Researcher: The target is histone deacetylase complex subunit SAP18: MDRRRIDRKKTCPLLLRVFWKEEQEISPESLKNRGNELEQDEVRLYTWKDATFREIADMLKEHIPGTRRKNAELNFYFIRPNLEGGLERKDIGTVNTIKRGEVDFMTLNQLRFVTGDYLGLTIKYTWNNLKDLYSV

The starting minibinder is: HKLTIKEQKKEVRKLKNKLKKILEEVEKLFASLKPKSEEERKFQFNAHWHLRAHLEQLIHILEWLLMKLEEEQEEREERGGGGEEEEEEE

Predicted starting complex, target first:
Amino acid sequence: MDRRRIDRKKTCPLLLRVFWKEEQEISPESLKNRGNELEQDEVRLYTWKDATFREIADMLKEHIPGTRRKNAELNFYFIRPNLEGGLERKDIGTVNTIKRGEVDFMTLNQLRFVTGDYLGLTIKYTWNNLKDLYSV
Amino acid sequence: HKLTIKEQKKEVRKLKNKLKKILEEVEKLFASLKPKSEEERKFQFNAHWHLRAHLEQLIHILEWLLMKLEEEQEEREERGGGGEEEEEEE
């Protein structure tokens, strides 16, 4: 990460509205008329265009308990306007809470985030050990 | 003449409240529009989306500024007993 071009102490952050669900995908239509009131399924982050998705996942640990669980898959996608007067989903990829992957290093700028884009998050628990199976 | 931190916070809140009222007016405007065609509906949806998004960003910047001013006020209160600094320092 080339930090010398963004001094975060002197640069005002952008708004990143994050909407999340466990085990289910967020329908773009369900957010079509979403206003500016903060509800339980939303987190708002102060961040910058050079933020990586690993960094975003780490920030979300402060707000969303499921993002701290072992071996959780954090499936990210944008929800943004289409040309048909509605919203569409654009897939980004997955950040795993334990394993490193390619999405970890992608930034909002590289993925062409624009003001107003929503960040959708589906949290999936894809793997359990024997302890987890017996504790349920 | 410099504003105290409390005065700065008050002015930022005033501006934030004005932007929130403008956002409410935008919501009322687009709720009252009746598109004459499907093409006009699509255009109005996209115009509304972007106008709301930019107003939300501006409000967010002011909320960030208030948070920074709150942090500075707390630091001064921890160092010097707070209230006296706001009246006597210029």
């Amino acid at each position: 990460m080339d930090r010398r071009r963004i001094d975060r102490k002197k640069t005002c952050p952008l708004l990143l509205r994050v909407f999340w669900k466990e085990e289910q995908e967020i329908s773009p239509e369900s957010l079509k008329n979403r206003g500016n009131e903060l509800e339980q399924d939303e987190v708002r982050l102060y961040t910058w265009k050079d933020a990586t998705f690993r960094e975003i996942a780490d920030m979300l640990k402060e707000h969303i308990p499921g993002t701290r669980r072992k071996n959780a898959e954090l499936n990210f996608y944008f929800i943004r306007p289409n040309l048909e007067g509605g919203l569409e989903r654009k897939d980004i990829g997955t950040v795993n809470t334990i394993k490193r992957g390619e999405v970890d290093f992608m930034t909002l700028n590289q993925l062409r985030f624009v003001t107003g884009d929503y960040l959708g998050l589906t949290i999936k628990y894809t793997w359990n050990n024997l302890k987890d199976l017996y504790s349920v | 003449h410099k504003l105290t931190i409390k005065e700065q916070k008050k002015e930022v809140r005033k501006l934030k409240n004005k932007l929130k009222k403008i956002l409410e007016e935008v919501e009322k405007l687009f709720a009252s529009l009746k598109p004459k065609s499907e093409e006009e509906r699509k255009f109005q949806f996209n115009a509304h989306w972007h106008l709301r998004a930019h107003l939300e960003q501006l409000i967010h910047i002011l909320e960030w500024l208030l948070m920074k001013l709150e942090e500075e006020q707390e630091e001064r209160e921890e160092r010097g007993g707070g209230g006296e600094e706001e009246e006597e320092e210029e």

How does it sit?

Modeller: Its second helix lies along the target. Binder R41, K42 and F45 meet target E84 to L87, W49 rests among target P81, L87, G116 and Y118, and Q57 through W64 follow target C12 to L15. None of these binders has been made or tested, so structures and binding effects alike are predictions.

Researcher: Binder E56 pairs with target R17, and I61 touches target C12. What does E56A/I61F do to complex formation?

Modeller: It is predicted to change little, so the starting design remains our template. A56 loses the salt bridge, while F61 still meets target C12. A new hydrogen bond from H60 to the target's L45 backbone may compensate.

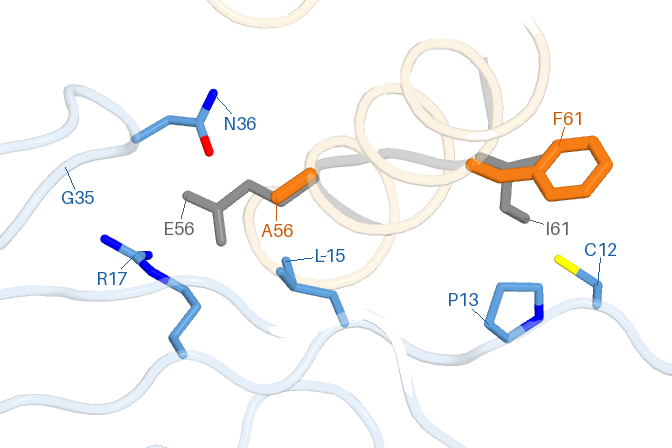
E56A/I61F near target C12 and R17, with old side chains gray, new ones orange and target residues blue. Only one of the repeated predictions is pictured each time, with dashes for its possible hydrogen bonds; the text counts only contacts that most of the models share.

Researcher: F45 covers target K32 and G85 to L87, R52 grazes target R34, and E56 has its salt bridge. How does F45T/R52L/E56R affect binding strength?

Modeller: Predicted strength drops sharply, and no reliable pose emerges. Removing the ring and placing a positive charge near target R17 could both contribute.

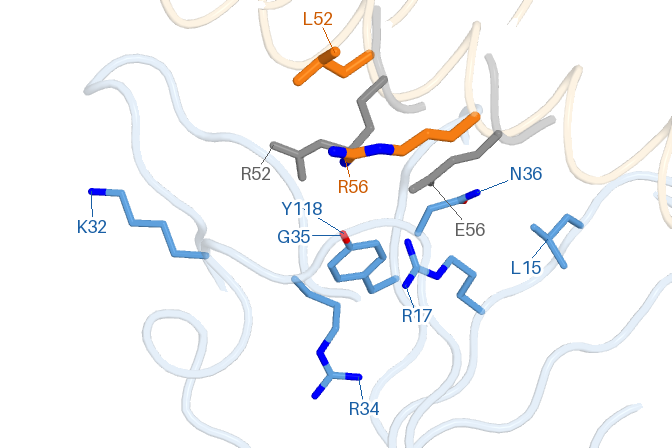
E56R and R52L near target R17, R34 and Y118.

Researcher: Q57 hydrogen-bonds to the target's L15 backbone, and E63 skims target Y46. How does changing them along with F45, in F45Y/Q57L/E63L, alter binding?

Modeller: It badly erodes predicted binding. Y45 loses target L87, and L57 trades the hydrogen bond for contact with target T115. Tyrosine's hydroxyl may fit poorly, though its effect isn't isolated.

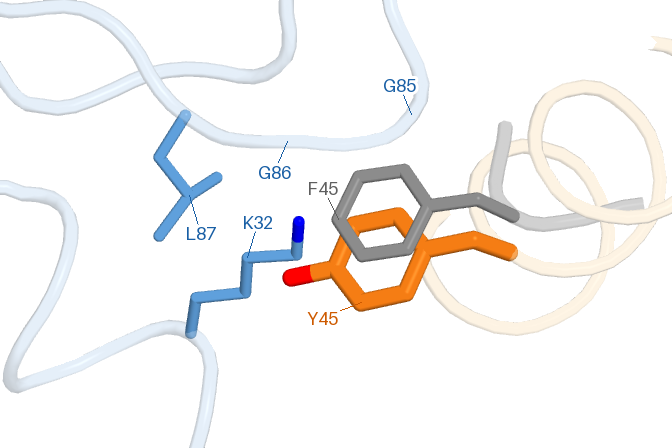
F45Y beside target K32, G85, G86 and L87.

Researcher: N46 brushes target P81 and N82, beside W49's broad contact. Would N46F/W49V/E56L bind weaker than the template, or stronger?

Modeller: Much weaker, the prediction says. F46 settles against target P81, but V49 hardly reaches the target and L56 cannot form a salt bridge. Valine is probably too small to replace tryptophan.

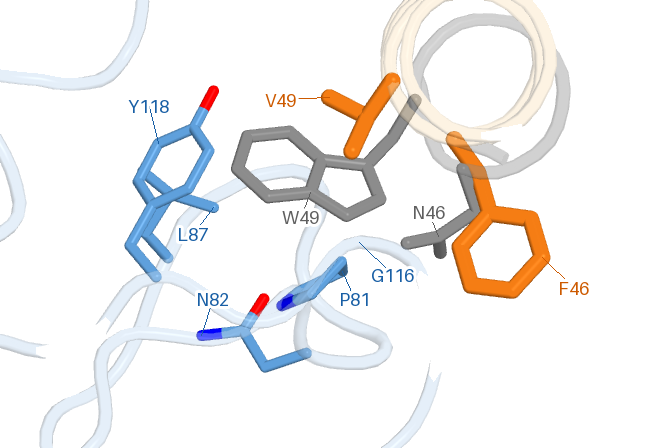
W49V and N46F near target P81, L87 and Y118.

Researcher: H60 lies against target L14, L15 and Y46, near Q57's backbone bond. Would binding suffer with Q57V/H60N?

Modeller: No, it is expected to hold steady, and the template stays. V57 loses its hydrogen bond, but N60 makes one to the target's P13 backbone, possibly offsetting that.

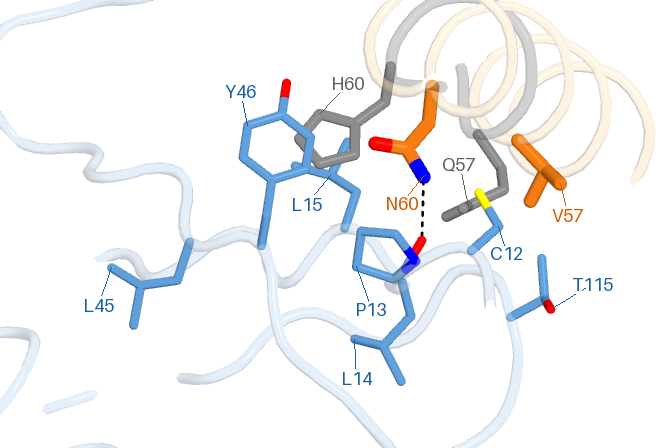
Q57V/H60N near target P13, L15, Y46 and T115.

Researcher: R41 bonds to the backbone of target E84 and G85, and M67 touches target Y46. Do we lose affinity with R41I/F45Y/Q57E/M67L?

Modeller: Yes, computed affinity falls steeply. L67 keeps its contact and Y45 gains a hydrogen bond to target K32, but again leaves target L87. That loss, with the backbone bonds missing at 41 and 57, may outweigh the gains.

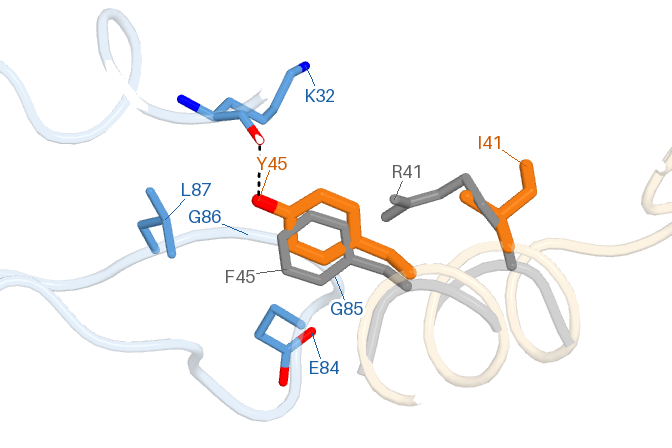
F45Y and R41I near target K32, E84 and L87.

Researcher: E27 has no steady contact, R52 grazes target R34, and I61 meets target C12. What does E27D/R52A/I61N do to complex formation?

Modeller: It is predicted to be favoured, and this variant becomes the template. Target R34 now forms salt bridges with binder D27 and E56 and rests against A52 and W49, while N61 keeps the old contact. Removing a bulky positive neighbour plausibly lets that arginine settle in.

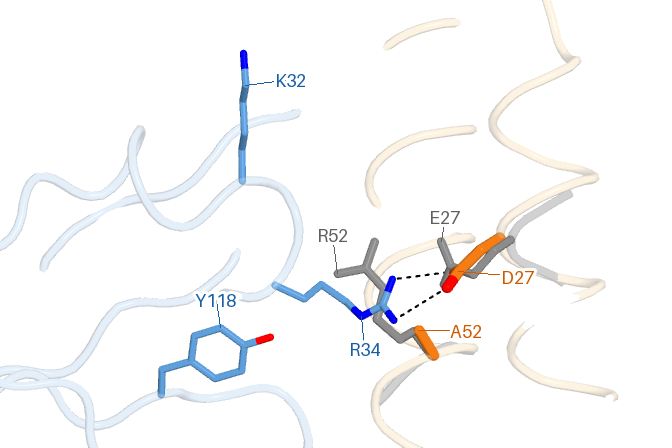
R52A and E27D near target K32, R34 and Y118.

Researcher: W49 now touches target R34, H60 meets target L15 and Y46, and Q73 and R79 lack steady partners. How does W49Y/H60F/Q73E/R79E affect binding strength?

Modeller: Modelled strength decreases. F60 keeps both contacts, but Y49 misses target R34, and binder N46 loses a hydrogen bond to target N82. The smaller ring may span this patch less well.

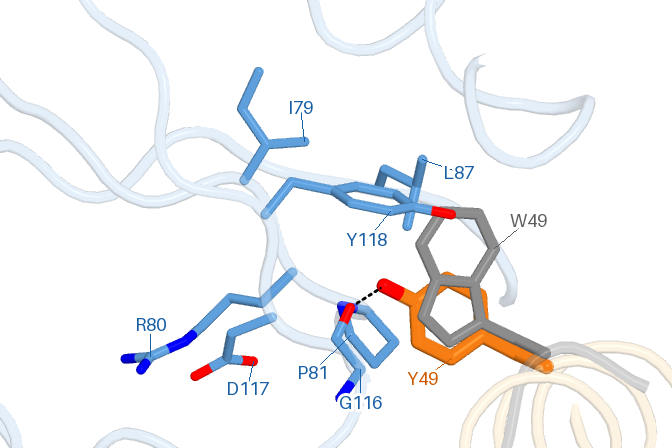
W49Y among target P81, L87, G116 and Y118.

Researcher: K42 pairs with target E84, F45 covers the neighbouring glycines, and A53 touches target T115. How does K42R/F45E/A53I change binding?

Modeller: It severely erodes predicted binding, leaving no dependable pose. One suspect is glutamate replacing a nonpolar ring near the target's acidic E84.

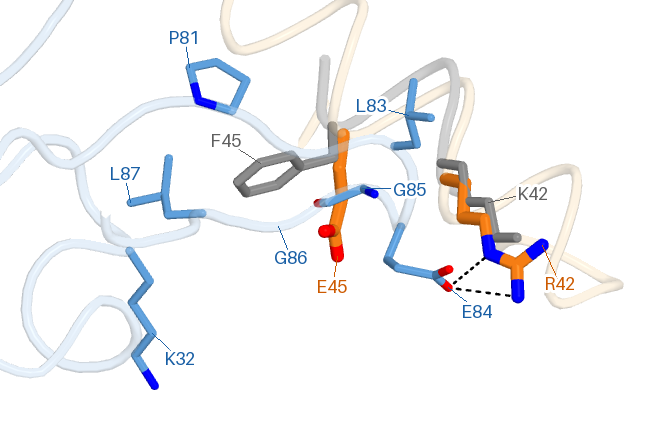
K42R and F45E near target E84, G85 and L87.

Researcher: R41 and Q57 both hydrogen-bond to target backbone. Would R41K/Q57V bind weaker or stronger?

Modeller: Weaker, by prediction. Neither replacement keeps those bonds. Q57V was tolerated alongside H60N, so the difference may lie in losing R41 or lacking N60's compensating bond.

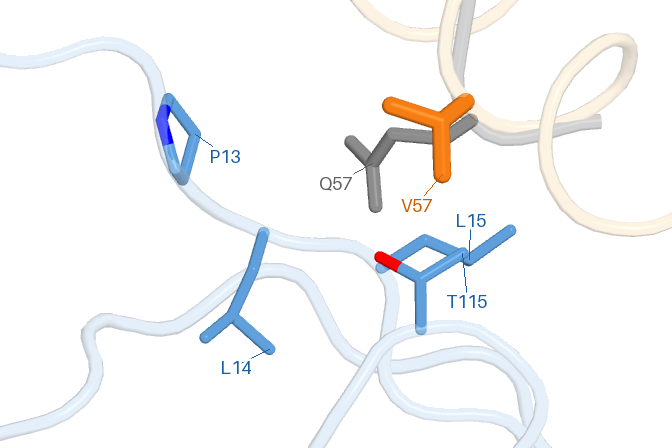
Q57V near target P13, L14, L15 and T115.

Researcher: K34 and L62 have no steady contacts, H48 skims target R34, and H50 skims target P81 and T115. Would binding suffer with K34E/H48L/H50I/L62A?

Modeller: No, predicted binding improves, and all four mutations join the template. The new residues hardly touch the target, so their contacts don't explain it. Elsewhere, E56 gains a salt bridge with target R44, and W64 reaches target K10.

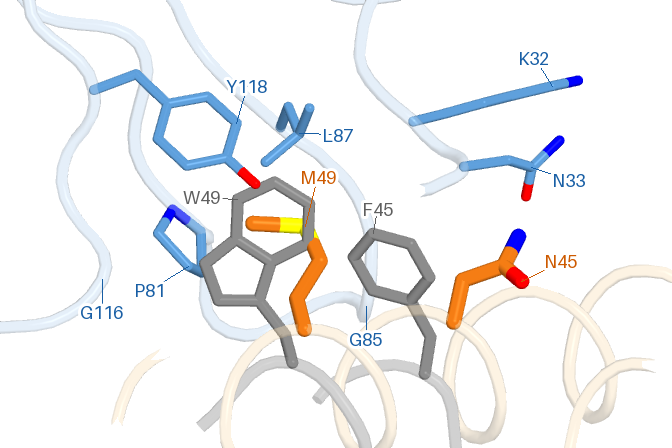
W49M and F45N near target P81, G85, L87 and Y118.

Researcher: Taking the template as it stood before those four mutations, R41, F45 and W49 hold the target's P81 to L87 region. Do we lose affinity with R41L/F45N/W49M, which precedes K34E/H48L/H50I/L62A in the series?

Modeller: Yes, predicted affinity falls heavily, with no trustworthy pose, probably because both rings and the arginine's bonds go at once. Of these two variants, only K34E/H48L/H50I/L62A is carried forward.

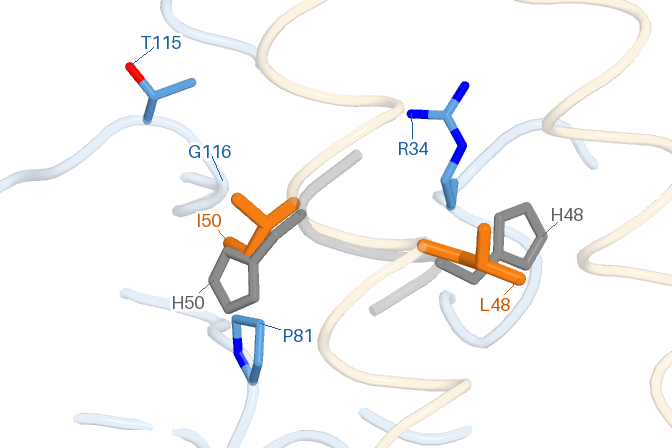
H50I and H48L near target R34, P81 and T115.

Researcher: I50 lightly touches target P81, and A52 sits against target R34. What does I50H/A52R do to complex formation?

Modeller: It is predicted to be strongly disfavoured. H50 contacts target P81, but R52 brings positive charge close to target R17 and R34, and E56 loses its bridge to the latter. Repulsion is the likely cause.

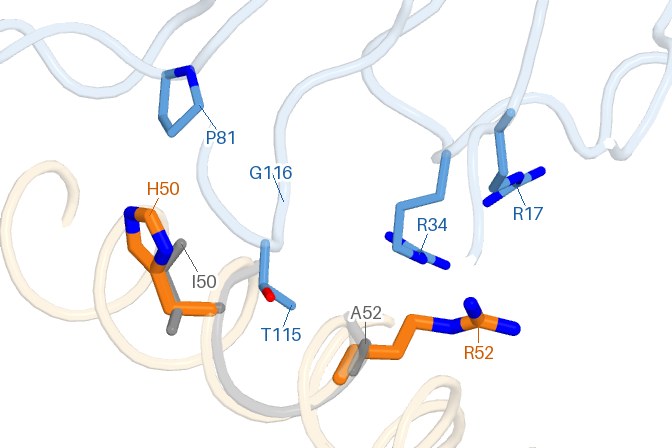
I50H/A52R near target R17, R34 and P81.

Researcher: L23 grazes target R34, K42 and A53 meet target E84 and T115, and W64 covers target K10 to P13. How does L23D/K42D/A53T/W64F affect binding strength?

Modeller: Computed strength decreases greatly, and the pose is uncertain. D42 may repel target E84, and F64 offers less surface, but the mutations can't be separated.

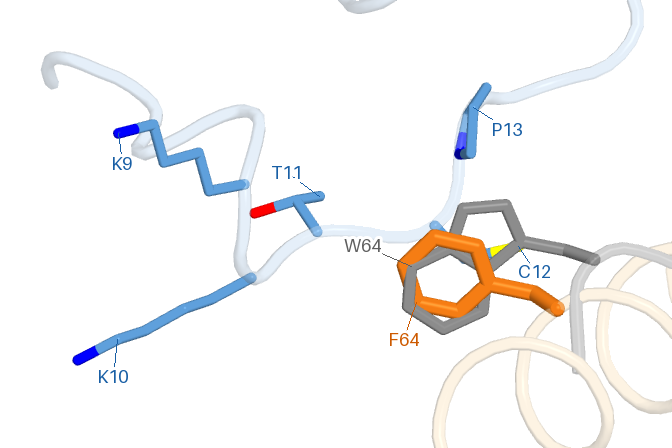
W64F beside target K9 to P13.

Researcher: W49 spans target R34, P81, L87 and Y118, while N61 touches target C12. How does W49D/N61M change binding?

Modeller: It is expected to erode binding severely, with no reliable placement. A small, charged aspartate probably cannot cover this largely nonpolar patch.

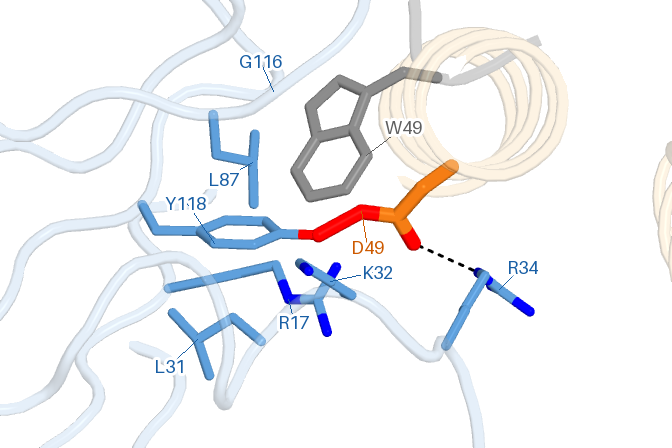
W49D near target R34, L87, G116 and Y118.

Researcher: F30 brushes target K32 to R34, I50 barely reaches the target, and Q57 bonds to the backbone of target P13 and L15. Would F30K/I50T/Q57F bind weaker or stronger?

Modeller: Far weaker, as modelled. K30 gains a backbone bond to target K32, but T50 has no steady contact and F57 loses both of glutamine's bonds, which may be the larger cost.

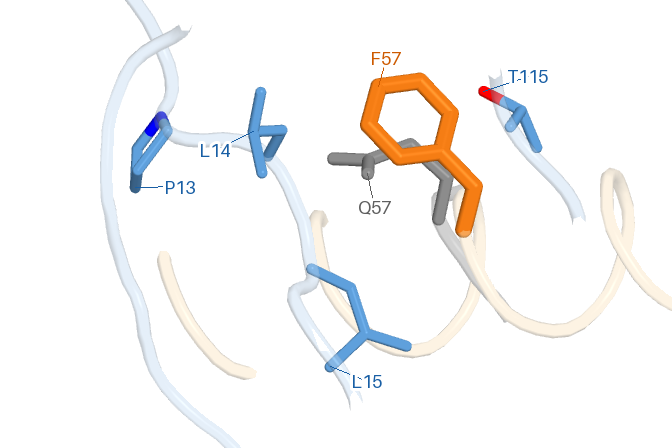
Q57F near target P13, L14, L15 and T115.

Researcher: H60 rests on target Y46, and R79 has no steady partner. Would binding suffer with H60V/R79N?

Modeller: No, it is predicted to improve, making this the template. V60 keeps target Y46, N79 stays clear, and E56 gains contact with target L15. Compact valine may fit better, though the contacts explain little.

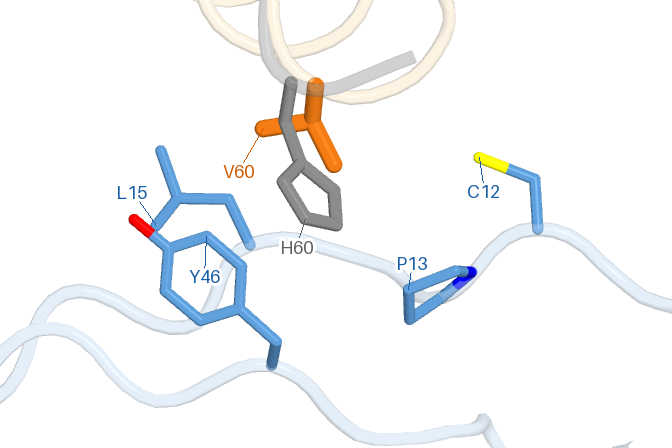
H60V near target L15 and Y46.

Researcher: D27 pairs with target R34, F45 covers target G85 to L87, and A53 meets target T115. Do we lose affinity with D27N/F45M/A53I?

Modeller: Yes, predicted affinity falls sharply. N27 reduces the salt bridge to a hydrogen bond, and M45 retains only target G85. I53 reaches target G116, perhaps crowding W49, which loses its bond there.

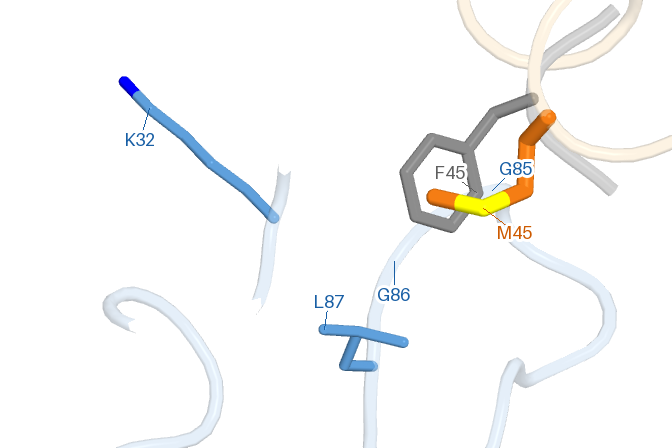
F45M beside target G85, G86 and L87.

Researcher: Which design is best overall?

Modeller: The one carrying E27D/K34E/H48L/H50I/R52A/H60V/I61N/L62A/R79N, predicted to bind far better than the start, with a confidently modelled interface: HKLTIKEQKKEVRKLKNKLKKILEEVDKLFASLEPKSEEERKFQFNALWILAAHLEQLIVNAEWLLMKLEEEQEEREENGGGGEEEEEEE

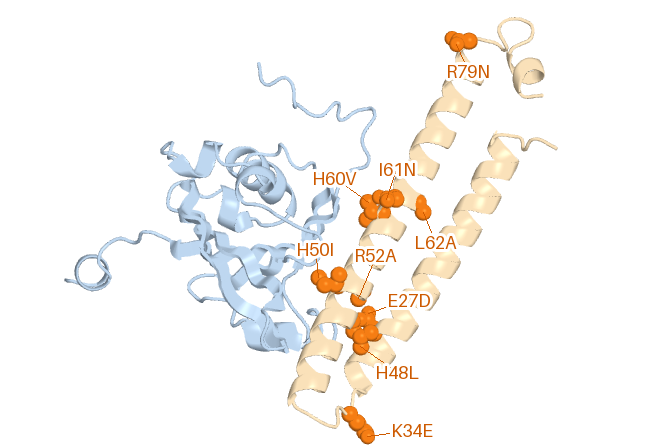
The final complex, with the target pale blue, the binder pale orange and changed side chains as orange spheres.

Researcher: What does this target want from a binder?

Modeller: The predictions favour phenylalanine at 45 over target G85 to L87, and tryptophan at 49, spanning target R34, P81, L87 and Y118 while bonding to the G116 backbone. Every variant replacing either fares worse, though always alongside other mutations.

Around the target's arginines, they favour acidic D27 and E56 with a small A52, although losing E56 is tolerated in one early variant. Binder R41 and Q57 supply backbone hydrogen bonds, K42 pairs with target E84, V60 meets target Y46, and W64 covers the target's K10 to P13 loop. They argue against positive charge at 52 or 56, acids at 42, 45 or 49, and giving up backbone bonds without replacement.